Nanobody substitutions against ribosomal protein bS20

The nanobody covers a helical surface of small ribosomal subunit protein bS20 from Chloroflexota, where nonpolar side chains lie among asparagines, serines and positively charged residues.

Target sequence: MPSLKSNRSQSNKYNVNLSIKTAIKSSITRLRNSVSAKDSAEETEKLLREASKVLDRAAKKNVIHKNNASRKKSRLQQLVNKSK

Starting nanobody: QVQLVESGGGSVQAGGSLRLSCAASGSTDNINVYGWFRQAPGKEREGVAALNKILEIPYYADSVKGRFTVSLDNAKNTVYLQMNSLKPEDTALYYCAAGPRFTGRGLPESDYDYWGQGTQVTVSA

The predicted pose of the binder on its target:
């Protein structure tokens, strides 16, 4: 049987990863919805900055690779640029 | 087991400021989100602000964006809610909450396992 300490550590790691992945998904979804709704450029650019911040911090925590974060930020920037 | 104790509530005139504090004690290493909720008389409790503890990213309800700021002092295990430009509609019992999972913007109550007893904020016109 796995030790109690090992099981608690695995549950914490799961919750941490879920929390980071959910924050990424939520920030991207909010930005895409803002673009689709034709929100002001100010609101859309604010949401882009928020998504970029989430991606950068997730990469710093090693939940996603740095190259993955950079690629997602570039695609989101292009999305915002096209929406104008 | 996590205990949450809110403080800093009181009465203030519209346009004023208050800072709420929430001291967390116990087994806080599993806490990944802190939240502030409020309940006005006759209304359902609503999420006001949240902090993703892992990413240190705040989230706000639209009704308080630009006026409220959530922050964390990790050394003291204390989360704060700075409330500026207060309005009479901000009058409510304010609760601190903590949980192990961030599944949205931290505004749904389902993210939270632990709750304080609340601190009253009253904003007069």
């Amino acid at each position: 049987m796995p030790s109690l300490k090992s099981n608690r550590s695995q549950s914490n790691k799961y919750n941490v990863n879920l929390s980071i992945k959910t924050a990424i998904k939520s920030s991207i979804t909010r930005l895409r919805n803002s673009v689709s709704a034709k929100d002001s450029a100010e609101e859309t650019e604010k949401l882009l900055r928020e998504a970029s911040k989430v991606l950068d911090r997730a990469a710093k925590k090693n939940v996603i690779h740095k190259n993955n974060a950079s690629r997602k930020k570039s695609r989101l920037q292009q999305l915002v640029n096209k929406s104008k | 087991q996590v205990q949450l104790v809110e403080s800093g509530g009181g009465s203030v005139q519209a346009g004023g400021s208050l800072r709420l504090s929430c001291a967390a004690s116990g087994s806080t290493d599993n806490i990944n989100v802190y939240g502030w909720f409020r309940q006005a008389p006759g209304k359902e409790r609503e999420g006001v602000a949240a902090l993703n503890k892992i990413l240190e990213i705040p989230y706000y309800a639209d009704s308080v964006k630009g006026r409220f700021t959530v922050s964390l002092d990790n050394a003291k295990n204390t989360v704060y809610l700075q409330m500026n430009s207060l309005k009479p509609e901000d009058t409510a019992l304010y609760y601190c909450a903590a949980g192990p999972r961030f599944t949205g913007r931290g505004l749904p109550e389902s993210d939270y396992d632990y709750w304080g007893q609340g601190t009253q904020v009253t904003v007069s016109a």

Numbering runs sequentially along each chain, not by an antibody scheme. All substitutions are in the binder's three variable loops, CDR1 to CDR3. The structures and every effect on binding described here come from computation, not experiment.

1. How does the starting design respond to Leu55Trp and Tyr59Ile in CDR2, together with Phe102Asn and Arg105Gln in CDR3? Prediction: Computed binding goes down sharply. Originally, Leu55 rests against target Ile20 and Arg57, and Phe102 against target Ser19, Thr22 and Ala23. The mutant cannot be placed reliably on the target, so its contacts are unknown, and no single substitution can be blamed.

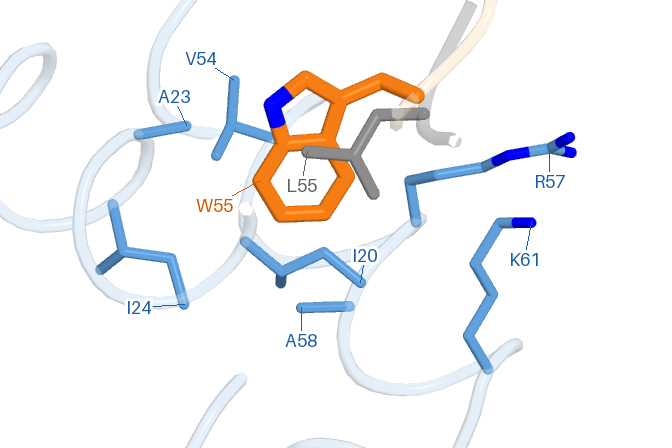
Leu55Trp near target Ile20, Val54 and Arg57, with the old side chain gray, the new one orange and target residues blue. In every panel, a dashed line is a polar contact in that particular model; the description keeps to bonds found in a majority of the models.

2. What happens when Phe102Gly removes an aromatic side chain from CDR3? Prediction: Predicted affinity is essentially unchanged, and the starting design stays. Phe102 lies against target Ser19, Thr22 and Ala23, with a backbone hydrogen bond to that serine, whereas glycine only grazes the serine. New contacts may compensate, as binder Asn32 meets target Val16 and binder Thr103 meets target Thr22.

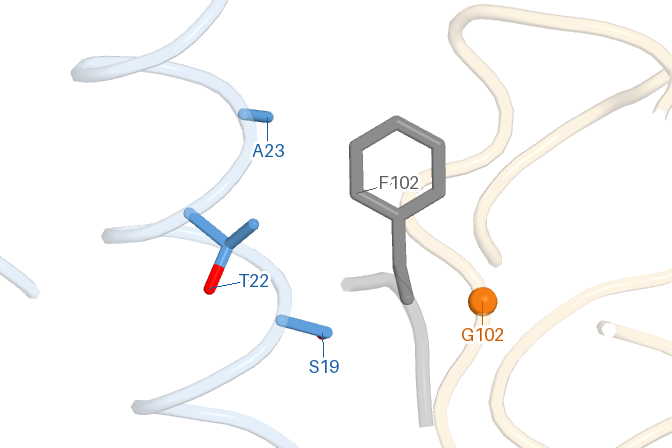
Phe102Gly beside target Ser19, Thr22 and Ala23.

3. What does Arg105Leu do in CDR3? Prediction: Predicted affinity increases, making this mutant the best design so far. The binder's arginine sits close to another positive charge, target Arg30, while leucine is neutral and settles against target Ser26. Relief of repulsion, along with the new packing, probably accounts for the gain.

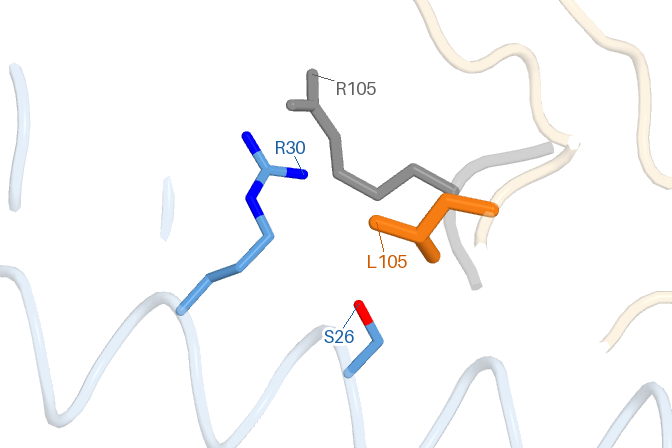
Arg105Leu with target Ser26 and Arg30.

4. What follows from combining Asn32Val, Leu55Trp, Pro100Tyr and Leu105Thr across all three loops? Prediction: The calculation strongly disfavors the set, and it is dropped. Valine cannot supply a side-chain hydrogen bond to target Asn12, the partner of binder Asn32, and both replaced leucines are packing residues. With no dependable model of the new complex, these possible costs cannot be separated.

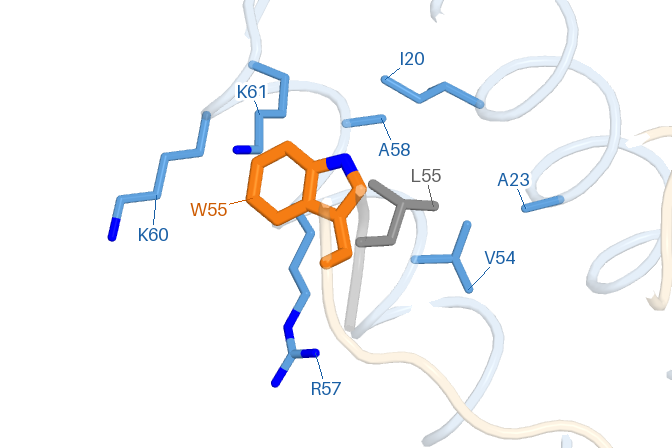
Leu55Trp, with the mutant laid onto the earlier design's pose, near target Ile20, Arg57 and Lys61.

5. How does Asn32Arg, alone in CDR1, compare with the best design so far? Prediction: Predicted affinity decreases greatly, so Asn32 stays. The asparagine hydrogen-bonds to target Asn12, while the mutant has no well-defined binding position. A long, charged side chain may be a poor substitute for a compact, neutral amide here.

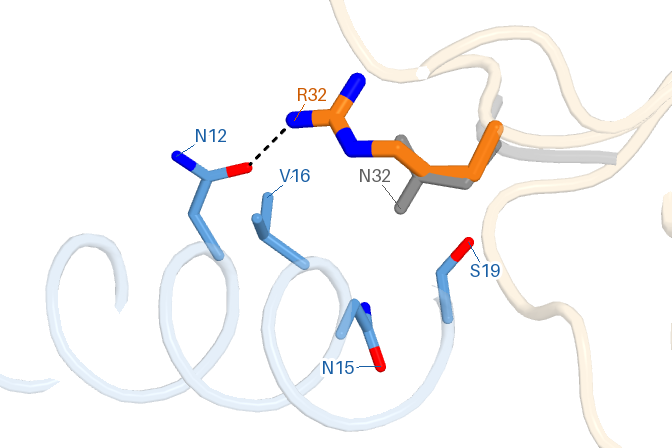
Asn32Arg among target Asn12, Asn15, Val16 and Ser19.

6. What is the effect of Ile54Pro in CDR2? Prediction: Computed binding goes up greatly, and Pro54 joins Leu105 in the best design so far. Proline covers the same nonpolar pair as isoleucine, target Val16 and Ile20. Elsewhere, binder Asn32 gains contact with target Val16, and binder Asn52 forms a hydrogen bond to the backbone of target Ser19. Because its ring restricts backbone rotation, proline may hold the loop in a shape that suits this surface.

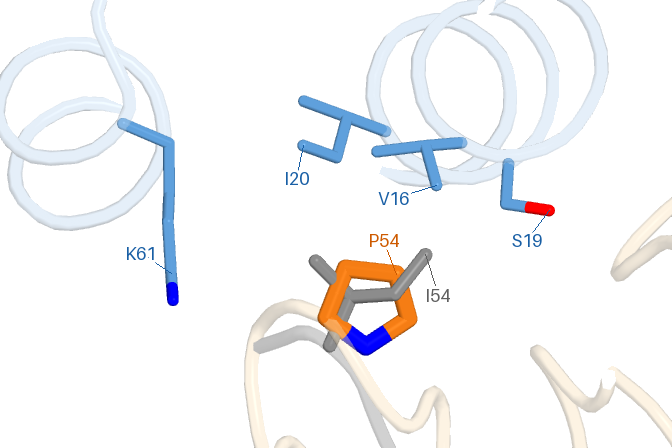
Ile54Pro with target Val16, Ser19, Ile20 and Lys61.

7. Does Asp29His in CDR1 change the result? Prediction: Computed binding stays about level, and the substitution is not kept. Aspartate has no consistent contact with the target, whereas histidine makes a backbone hydrogen bond to target Asn12. An added hydrogen bond need not bring a net gain, perhaps because it replaces bonds to water.

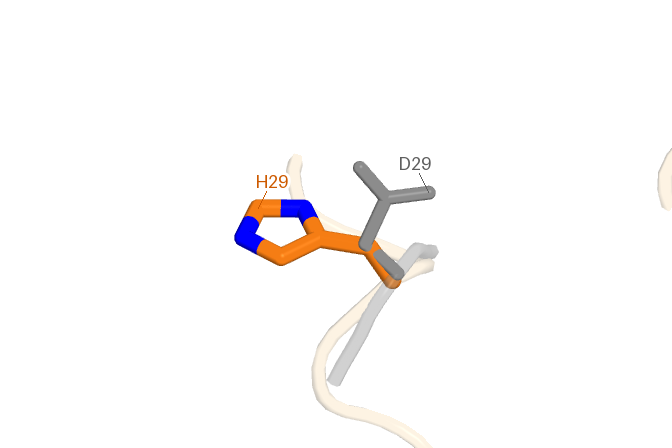
Asp29His, with no target residue close enough to be drawn.

8. What if Asp29His comes with Ser27Lys in CDR1 and with Glu109Ala and Asp113Phe in CDR3? Prediction: The calculation favors this mutant, and all four substitutions carry forward. His29 only brushes target Asn12, and the other three positions have no lasting target contact before or after. The contacts do not explain the gain, and no one substitution can take the credit.

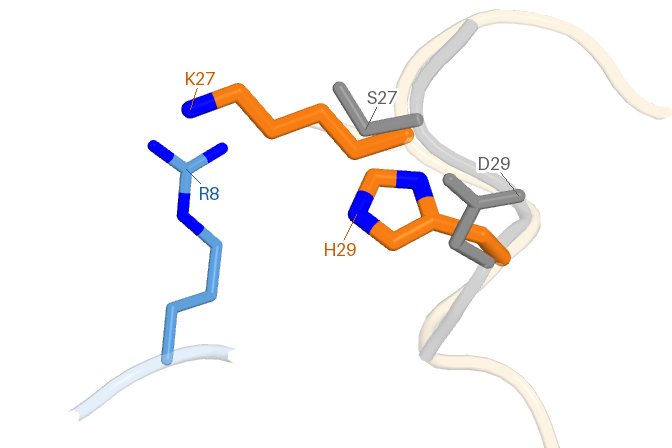
Asp29His and Ser27Lys with target Arg8.

9. How does shortening a CDR2 side chain through Leu55Val turn out? Prediction: Predicted affinity decreases, and leucine is retained. Valine still touches target Ile20 and Arg57 and adds target Ala23 and Val54. However, the backbone hydrogen bonds from binder positions 55 and 56 to target Arg57 disappear, as does binder Ile57's packing against it. Binder Glu56 gains a salt bridge to that arginine and a backbone hydrogen bond to target Lys53, apparently too little to compensate.

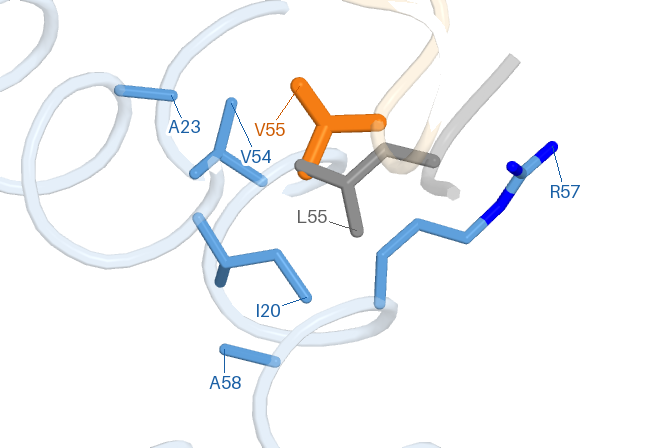
Leu55Val among target Ile20, Ala23, Val54 and Arg57.

10. What comes of His29Gln, Asn52Thr, Leu55Trp and Pro100His together? Prediction: Computed binding falls steeply, and none is kept. Thr52 lacks asparagine's hydrogen bond to the backbone of target Ser19. Tryptophan extends to target Ala58 and Lys61, but CDR2 loses its backbone hydrogen bonds to target Arg57, binder Pro54 leaves target Val16, and binder Ile57 leaves target Val54. Disruption of CDR2 is a plausible cause, though the substitutions are not isolated.

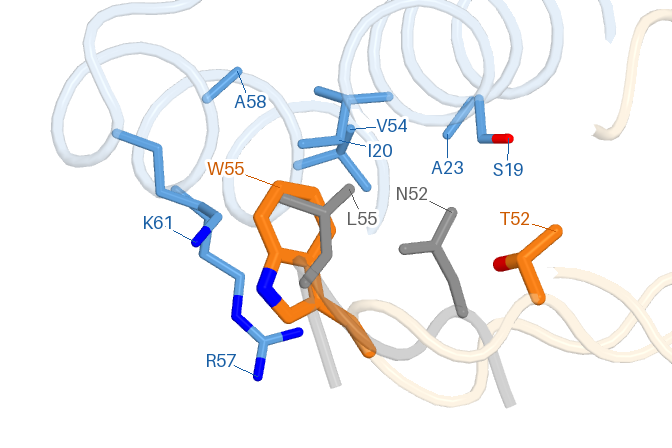
Leu55Trp and Asn52Thr near target Ser19, Ile20, Arg57 and Lys61.

11. How does the calculation treat Tyr59Arg in CDR2? Prediction: It is strongly disfavored, so tyrosine remains. Tyr59 only skims target Ala23 and Arg30. The new arginine presses against target Arg30, bringing like charges together, and binder Arg101 loses contact with target Leu18. Repulsion may contribute, but so may the loss of the aromatic ring.

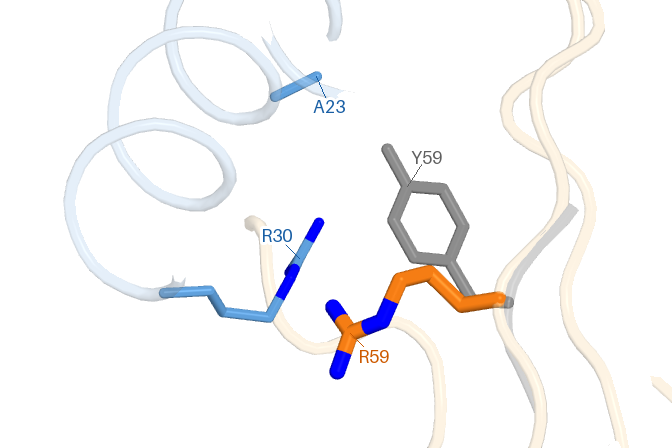
Tyr59Arg beside target Ala23 and Arg30.

12. Where does the combination of Asn30Asp, Pro54Leu, Ile57Leu and Gly104Ser lead? Prediction: There is a large decrease in predicted affinity, and the mutant is set aside. Asn30 and Gly104 make only glancing contacts beforehand, while Pro54 sits on target Val16 and Ile20, and Ile57 on target Val54 and Arg57. The two CDR2 changes are natural suspects, but the modelled complex is too uncertain to show what is lost.

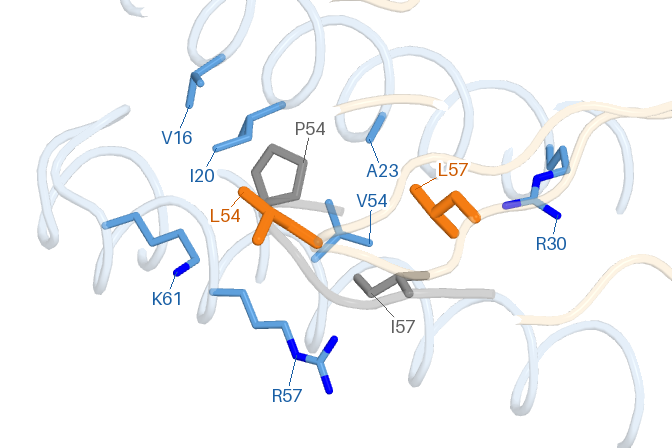
Pro54Leu and Ile57Leu with target Val16, Ile20, Val54 and Arg57.

13. What does an aromatic ring do when introduced by Leu55Phe alone? Prediction: Computed binding goes down by a wide margin, and Leu55 stays. Phenylalanine adds contacts with target Val54, Ala58 and Lys61, yet the backbone hydrogen bonds to target Arg57 vanish. Binder Pro54 also parts from target Val16, and binder Ile57 from target Arg57. As with valine, touching more residues seems to matter less than preserving the loop's fit around that arginine.

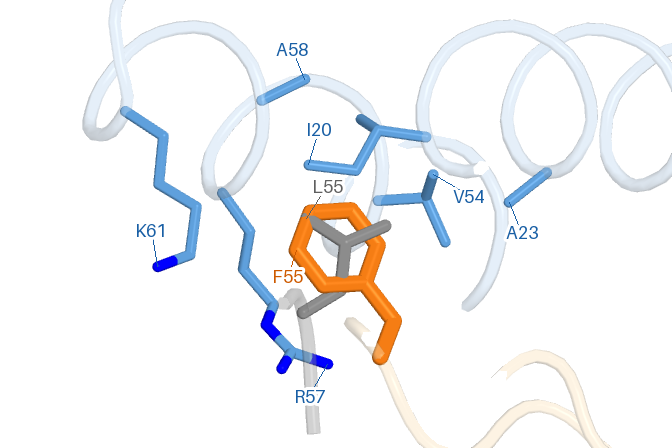
Leu55Phe among target Ile20, Val54, Arg57, Ala58 and Lys61.

14. How do His29Asp and Asn30His in CDR1 fare alongside Phe102Asn and Thr103His in CDR3? Prediction: The group is heavily disfavored by the calculation and is not adopted. Of the replaced residues, only Phe102 has substantial contacts, with target Ser19, Thr22 and Ala23. Since glycine is tolerated there in the starting design, losing the ring is not a sufficient explanation. No trustworthy bound structure emerges to suggest another.

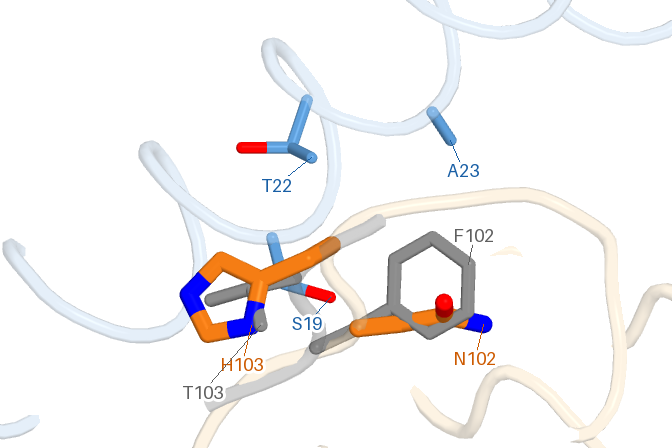
Phe102Asn and Thr103His beside target Ser19, Thr22 and Ala23.

15. What results when Ile57Val trims one carbon from a CDR2 side chain? Prediction: Predicted affinity decreases, so isoleucine is kept. It spans target Val54 and Arg57, whereas valine reaches only the former. The extra carbon probably supplies useful packing against the arginine, which a new backbone hydrogen bond between binder Gly104 and target Ser26 does not make up for.

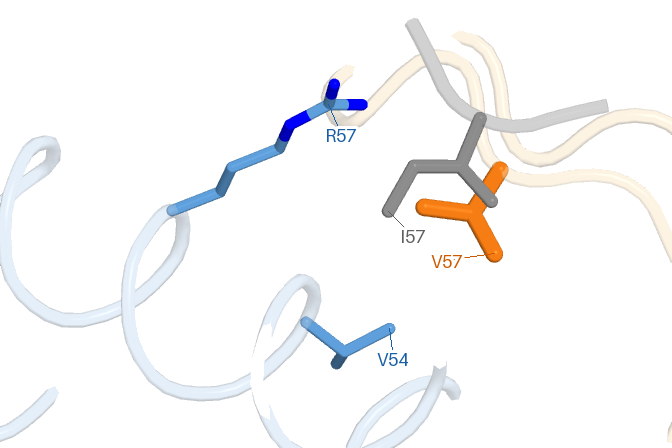
Ile57Val with target Val54 and Arg57.

16. What happens when Asn32Glu puts a negative charge in CDR1? Prediction: Computed binding drops sharply, and asparagine remains. Asn32 hydrogen-bonds to target Asn12 and lies against target Val16, while the mutant's placement is unresolved. Arginine and glutamate both fare badly despite opposite charges, suggesting that the site prefers a short, neutral polar side chain.

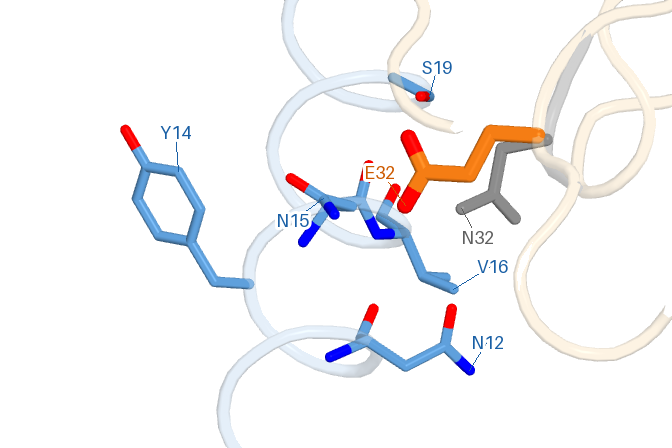
Asn32Glu, with the mutant laid onto the earlier design's pose, near target Asn12, Asn15 and Val16.

17. What is the joint effect of Asn32Arg, Pro54Ile, Pro100Lys and Leu105Tyr? Prediction: Predicted affinity is far lower, leaving the best design so far unchanged. The set replaces residues that contact target Asn12, Val16, Ile20 and Arg30, and yields no reliable complex. It repeats the disfavored Asn32Arg and reverses the favored Ile54Pro, so both may contribute, but their shares are unknown.

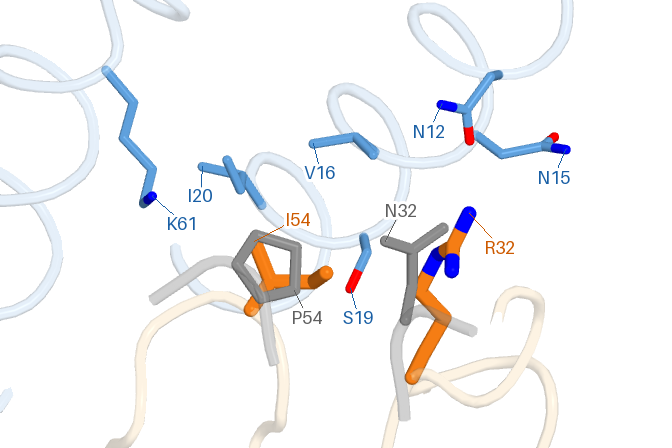
Pro54Ile and Asn32Arg with target Asn12, Val16, Ile20 and Lys61.

18. How does a neutral amide fare in CDR2 with Tyr59Gln? Prediction: The calculation strongly disfavors it. Glutamine keeps a faint contact with target Arg30 but none with target Ala23, which binder Phe102 also stops packing against. New CDR3 contacts with target Leu18 and Ser26 do not rescue it. Charge repulsion cannot explain both this result and Tyr59Arg, so the tyrosine ring may support the surrounding loops in a way its sparse contacts do not reveal.

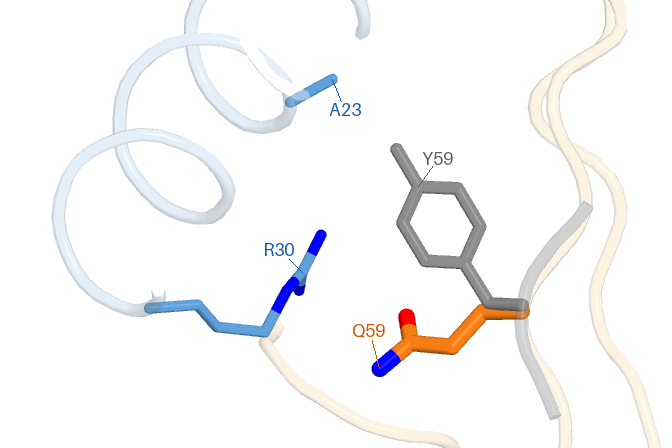
Tyr59Gln beside target Ala23 and Arg30.

The best design overall is mutant 8, which carries Ser27Lys, Asp29His, Ile54Pro, Arg105Leu, Glu109Ala and Asp113Phe. Its predicted binding is far better than that of the starting design, and its interface is modelled with confidence.

Final nanobody: QVQLVESGGGSVQAGGSLRLSCAASGKTHNINVYGWFRQAPGKEREGVAALNKPLEIPYYADSVKGRFTVSLDNAKNTVYLQMNSLKPEDTALYYCAAGPRFTGLGLPASDYFYWGQGTQVTVSA

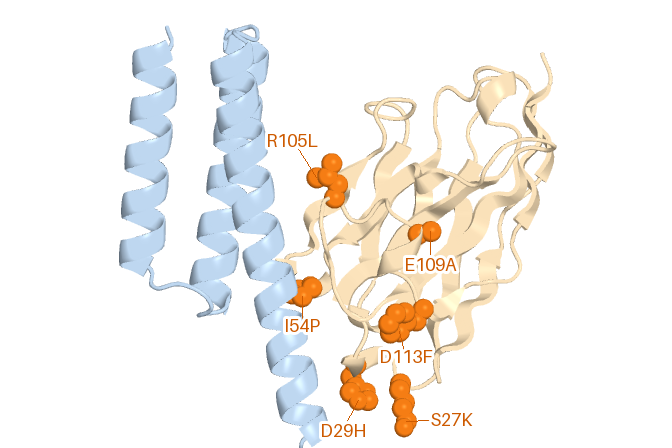
The whole final complex, with the target pale blue, the binder pale orange and side chains that differ from the start as orange spheres.

Against this target, the predictions favor a closely fitted CDR2. They prefer proline at binder position 54 over target Val16 and Ile20, leucine at 55 against target Ile20 and Arg57, and isoleucine at 57 across target Val54 and Arg57. Hydrogen bonds accompany this packing, from binder Asn52 to the backbone of target Ser19, and through backbone links between binder Leu55 and Glu56 and target Arg57.

Around that core, the predictions favor the binder's small, neutral Asn32 beside target Asn12, tyrosine at 59, and an uncharged leucine at 105 near target Ser26 and Arg30. Binder Arg101 contacts target Asn15 and Leu18 but is never varied, and binder Phe102 appears less essential than its contacts suggest.

The calculations argue against long, charged side chains at binder position 32, valine or aromatic rings at 55, shortening 57, replacing the ring at 59, and placing arginine next to target Arg30. Extra contacts bring no predicted benefit when they come at the expense of CDR2's backbone hydrogen bonds.